# Side-chain substitutions in a minibinder against a putative 3-methyladenine DNA glycosylase

The target is a bacterial putative 3-methyladenine DNA glycosylase.

Target sequence: MRKLLRPFYERDTVLVAKELLGKYLVHHDGLEEKIGRIVEVEAYLGQHDLACHSSKGLTKRTKVMFGPAGYAYVYLIYGMYYCMNVVTEKEGIGSAVLIRALEPIKNIQDRTQGPGLLSKAMRIDSKLNHRDLLSNDFYIAEPNSPTDFTIIEKPRIGVHYAKEWANELLRFYIKDNPYISKT

Starting binder sequence: MPRRKADNSPAERRAVRRELERLVRALLARGIPPDPPVDHVMSMFDAEQLYEIIDHQLAKLRAQ

None of these binders has been made or assayed, so every structure and binding effect is a prediction.

## F45->I + D46->T

Binder F45 rests against target I77, Y81 and G116, while its loop neighbor D46 forms a salt bridge with target R111. What do isoleucine and threonine do here?

Predicted affinity is essentially unchanged, and the start remains the running best. I45 only grazes the old patch, and T46 trades the salt bridge for contact with target L117. Binder V41 also reaches target I77, so gains may offset losses.

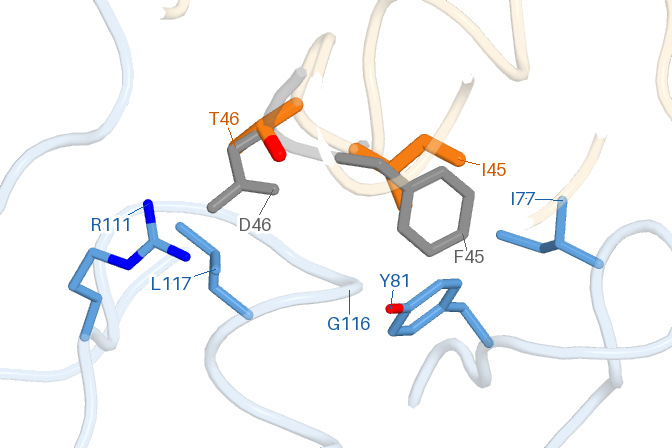
F45->I + D46->T, with old side chains gray, new ones orange, and target I77, Y81, R111, G116 and L117 blue. Only one of the repeated predictions is pictured each time, with dashes for its possible hydrogen bonds; the discussion ignores those that don't recur across predictions.

## H40->N + F45->W

Binder H40, in helix 2, hydrogen-bonds to target Y161 and, backbone to backbone, to G158. What if it becomes asparagine while binder F45, on target I77 and Y81, becomes tryptophan?

The mutant is a far poorer predicted binder and cannot be placed reliably. Asparagine may fall short of Y161, or tryptophan may crowd its neighbors.

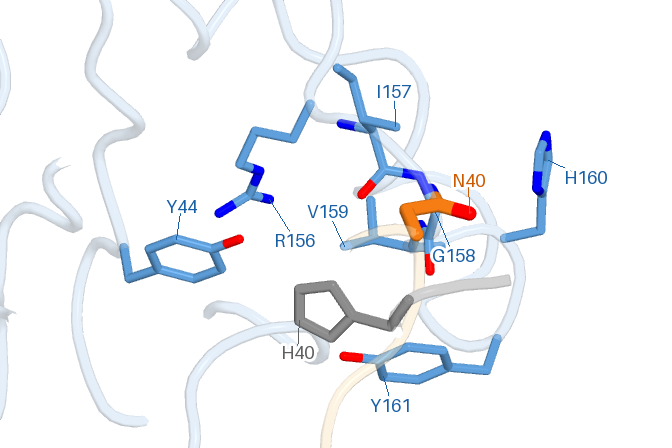
H40->N, overlaid on the earlier pose, near target G158, V159 and Y161.

## D35->E

Binder loop residue D35 pairs with target R61, and its backbone hydrogen-bonds to target Y78. How does a longer acid fare?

Predicted affinity decreases, and the binding position becomes uncertain. Since the charge is preserved, the extra reach or flexibility may suit this version of the loop poorly.

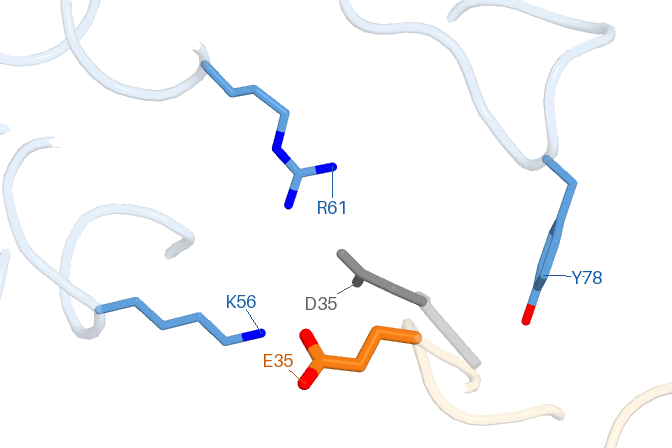
D35->E, overlaid on the earlier pose, near target K56, R61 and Y78.

## H40->I + V41->E

Binder H40 lies against target V159 and Y161, and binder V41 against target Y78. What comes of isoleucine and glutamate at these positions?

The modelled interaction gets much weaker, with no dependable structure to inspect. Isoleucine cannot make histidine's side-chain hydrogen bond, and glutamate brings charge to a hydrophobic contact. Either could be responsible.

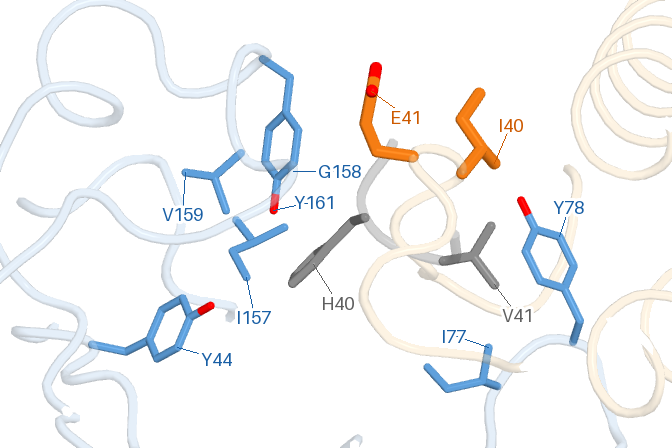
H40->I + V41->E, overlaid on the earlier pose, near target I77, Y78, V159 and Y161.

## L27->I + E52->Y

Binder L27, in helix 1, just brushes target Y78. Binder E52, in helix 3, touches target M80 and hydrogen-bonds to Y81. What happens with isoleucine and tyrosine?

The pair is predicted to impair binding severely, and the new contacts are unclear. Tyrosine may not reproduce glutamate's hydrogen bond, while beta-branched isoleucine could disturb helix 1.

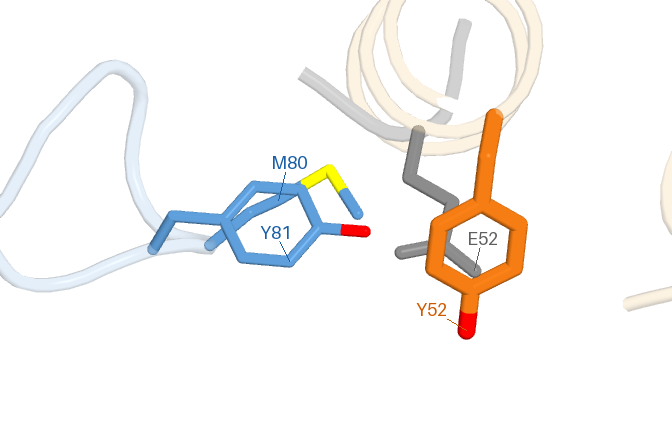
E52->Y beside target M80 and Y81.

## Q57->S

From helix 3, binder Q57 leans on target Y78 and hydrogen-bonds to its backbone. What does serine do in its place?

It is expected to hurt. The complex is too uncertain to show why, but serine is probably too short to reach the same backbone.

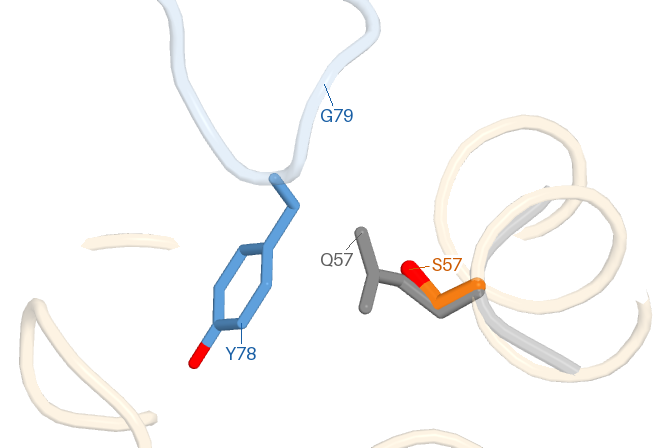
Q57->S, overlaid on the earlier pose, near target Y78 and G79.

## I53->V

Binder I53, also in helix 3, nestles among target Y78, M80 and Y81. What is the effect of trimming it to valine?

Predicted affinity falls, and no trustworthy arrangement emerges. Removing a carbon plausibly leaves a gap between these large hydrophobic side chains.

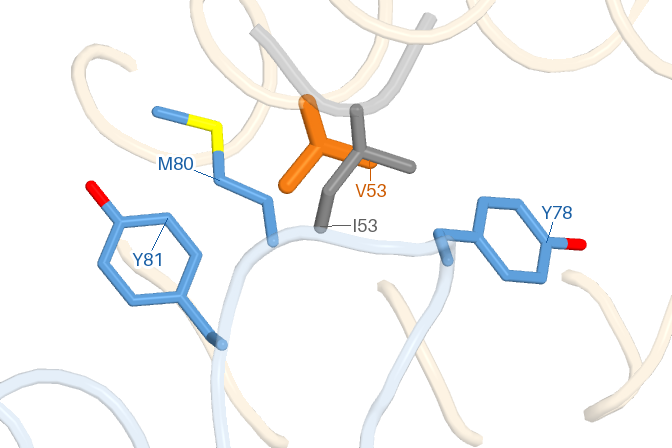
I53->V among target Y78, M80 and Y81.

## P37->F

Binder P37 sits in a loop against target Y161. How does phenylalanine compare?

This mutant is a poorer predicted binder, and its placement is unresolved. Proline may both shape the loop and fit the tyrosine in a way that a larger ring cannot.

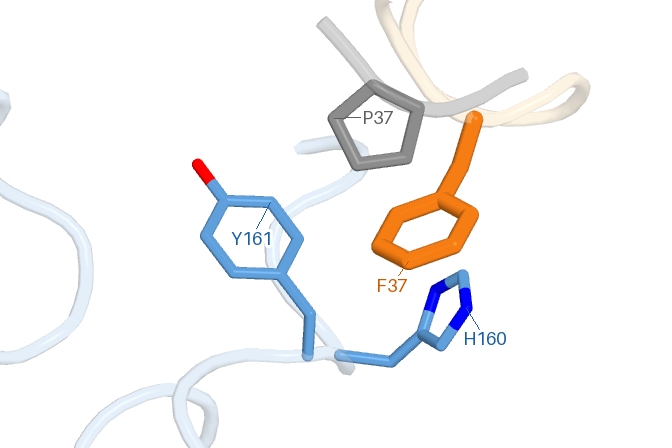
P37->F beside target H160 and Y161.

## M44->L

Binder M44, in helix 2, contacts target I77, C83 and P115 and shares a backbone hydrogen bond with G116. What happens when it becomes leucine?

Predicted affinity increases sharply, and this mutant replaces the start as the running best. L44 keeps the same partners, while binder Q49 gains contact with target G116 and a hydrogen bond to the L117 backbone. Leucine, being less flexible, may fill the same space at a lower entropic cost.

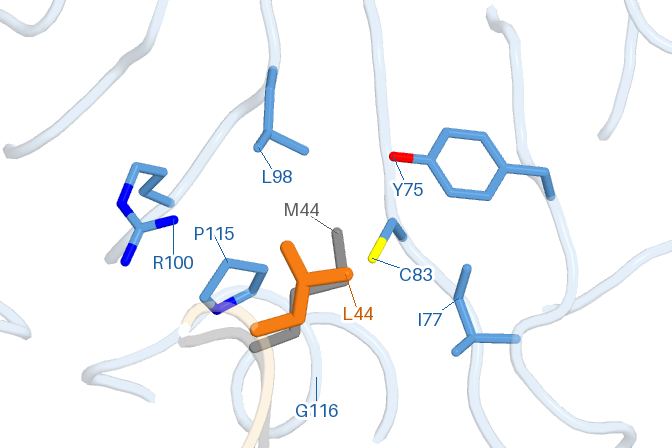
M44->L among target I77, C83, P115 and G116.

## L20->F + P36->L

Binder L20, in helix 1, has no lasting contact with the target. Binder P36 touches target I77 and Y78, and its backbone hydrogen-bonds to Y78. What do phenylalanine and leucine change?

The modelled interaction gets stronger, and both substitutions join the running best. F20 reaches target Y78, and L36 settles against target H53 and I77, giving up the Y78 bond. Binder D35 engages Y78 more closely, and I77 gains binder V41 as a partner while losing L44. Broader hydrophobic coverage is a likely reason, though neither substitution can be credited alone.

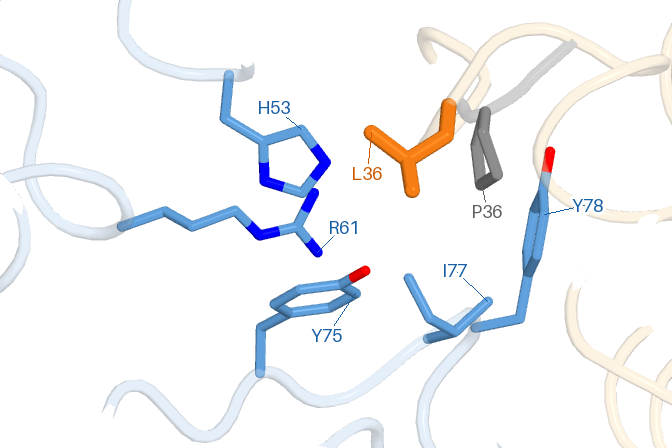
P36->L near target H53, I77 and Y78.

## F45->W + Q49->D

Binder F45 now contacts target I77, Y81, C83 and G116. Binder Q49, in helix 3, touches target Y81 and L117 and hydrogen-bonds to the G116 backbone. How do tryptophan and aspartate fare?

They are expected to hurt badly, and the binder's position is left in doubt. Aspartate is shorter than glutamine and lacks its hydrogen-bond donor, while tryptophan may be too bulky.

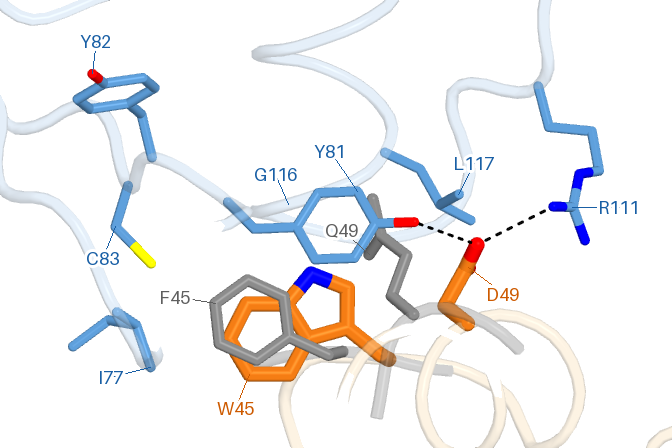
F45->W + Q49->D near target I77, Y81, G116 and L117.

## D35->I + F45->W

Binder D35 links to target R61 and Y78, and binder F45 covers the patch around target C83. What if they become isoleucine and tryptophan?

Predicted affinity drops steeply, without a credible model of the contacts. Isoleucine cannot form the salt bridge. Tryptophan is also suspect, since every W45 mutant so far fares very poorly, though each carries another substitution.

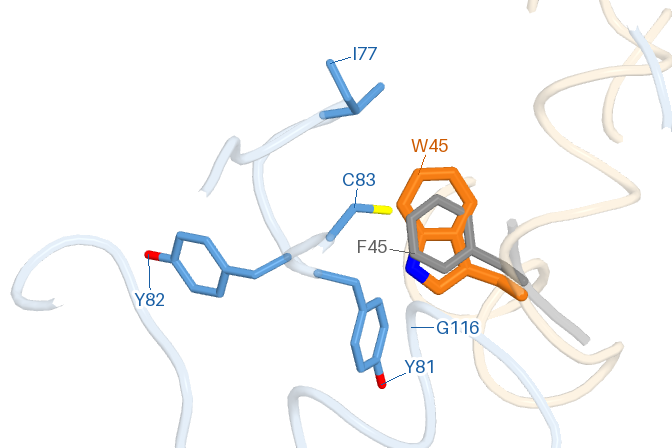
F45->W near target I77, Y81, C83 and G116.

## H40->Q + F45->Y

Binder H40 hydrogen-bonds to target G158 and Y161, while binder F45 lies against target I77, Y81, C83 and G116. What follows from glutamine and tyrosine?

The result is a much poorer predicted binder. Yet both residues keep those contacts, Q40 adds a hydrogen bond to target H53, and Y45 adds one to the target Y81 backbone. The contacts do not explain the loss, although burying tyrosine's hydroxyl might cost more than its bond returns.

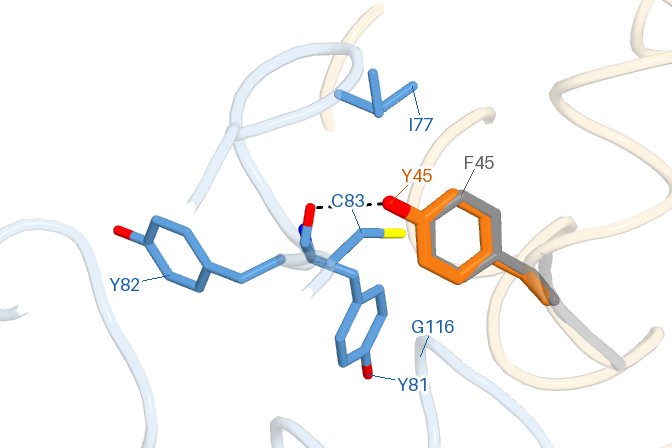
F45->Y near target I77, Y81, C83 and G116.

## F20->I + Q49->N

Binder F20 meets target Y78, and binder Q49 spans target Y81, G116 and L117. How do isoleucine and asparagine compare?

The modelled interaction gets far weaker. I20 loses steady contact with the target, and N49 hydrogen-bonds to Y81 but lets go of G116 and L117. The salt bridge from binder D35 to target R61 also disappears. Both replacements seem too short for the old contacts.

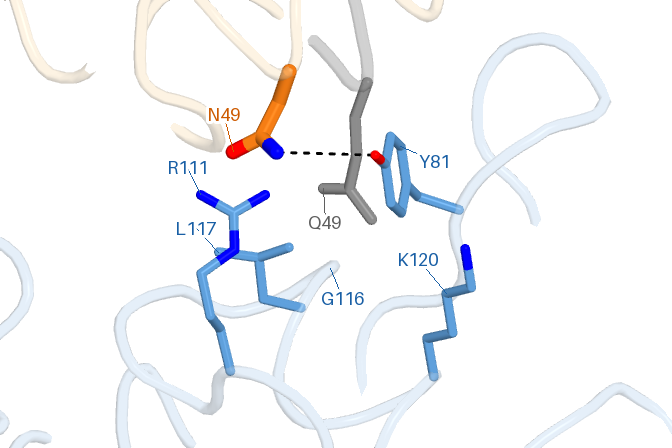
Q49->N near target Y81, G116 and L117.

## D35->E + E48->R

Binder D35 pairs with target R61 and touches I77 and Y78. Binder E48, in helix 3, forms a salt bridge with target R111. What happens when the first acid lengthens and the second becomes arginine?

The pair is predicted to improve binding and is carried forward. E35 keeps the hydrogen bonds to Y78 but loses the R61 bridge, and R48 puts a positive charge near R111. These contacts do not account for the gain. D35->E alone lowers predicted affinity in the starting design, so the difference may lie with R48 or with the changed surroundings, including binder L36.

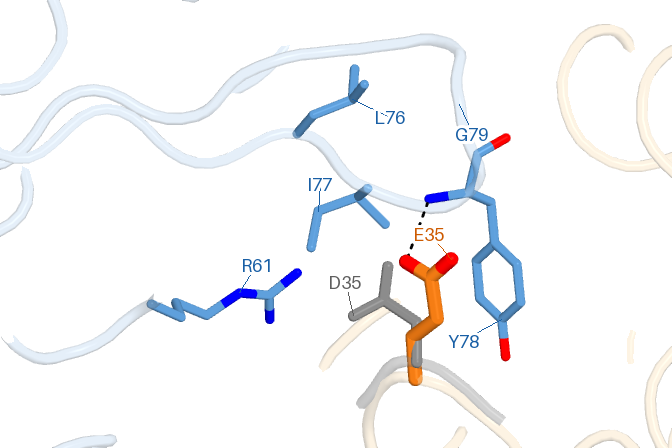
D35->E near target R61, I77 and Y78.

## L20->F + D35->E + P36->L + M44->L + E48->R

The best design overall combines these substitutions and is a far better predicted binder than the start, with a confidently modelled interface.

Final sequence: MPRRKADNSPAERRAVRREFERLVRALLARGIPPELPVDHVMSLFDARQLYEIIDHQLAKLRAQ

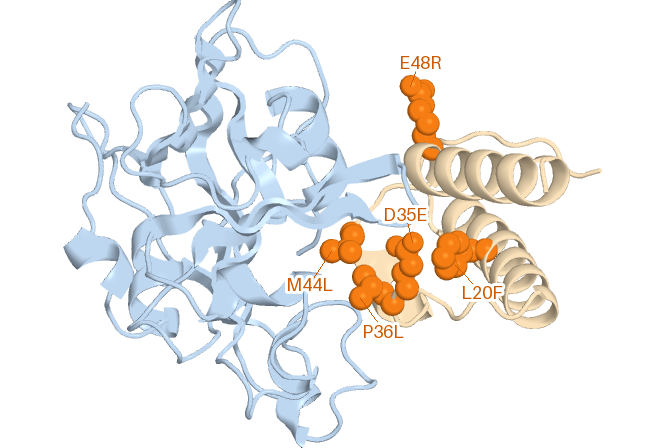
The final complex, with the target pale blue, the binder pale orange and the substituted side chains as orange spheres.

## What this target wants from a binder

The predictions favor close coverage of the target stretch from I77 to Y81. Binder F20, E35, I53 and Q57 surround target Y78, while binder L36 covers I77. Position 53 does better with isoleucine than valine, and 57 with a long amide than serine. The aromatic ring at 20 and leucine at 36 are supported as a pair.

Around target C83, P115 and G116, leucine at binder position 44 gives the clearest predicted gain. Position 45 appears to suit a medium-sized hydrophobic side chain: phenylalanine fits, and isoleucine is tolerated alongside T46. Glutamine at 49 has the reach to bond with the target backbone, and glutamate at 52 bonds with target Y81. Against target Y161, the predictions favor keeping binder P37 and H40.

They argue against shortening binder residues 53 and 57 or placing phenylalanine at 37. Replacing H40 or E52, shortening Q49 and putting tryptophan or tyrosine at 45 also look unfavorable, though that evidence comes from paired substitutions. Salt bridges are a weaker guide, since E35 and R48 are favored together despite giving theirs up. Overall, the predictions favor snug hydrophobic packing, backed by polar side chains long enough to reach the target's backbone.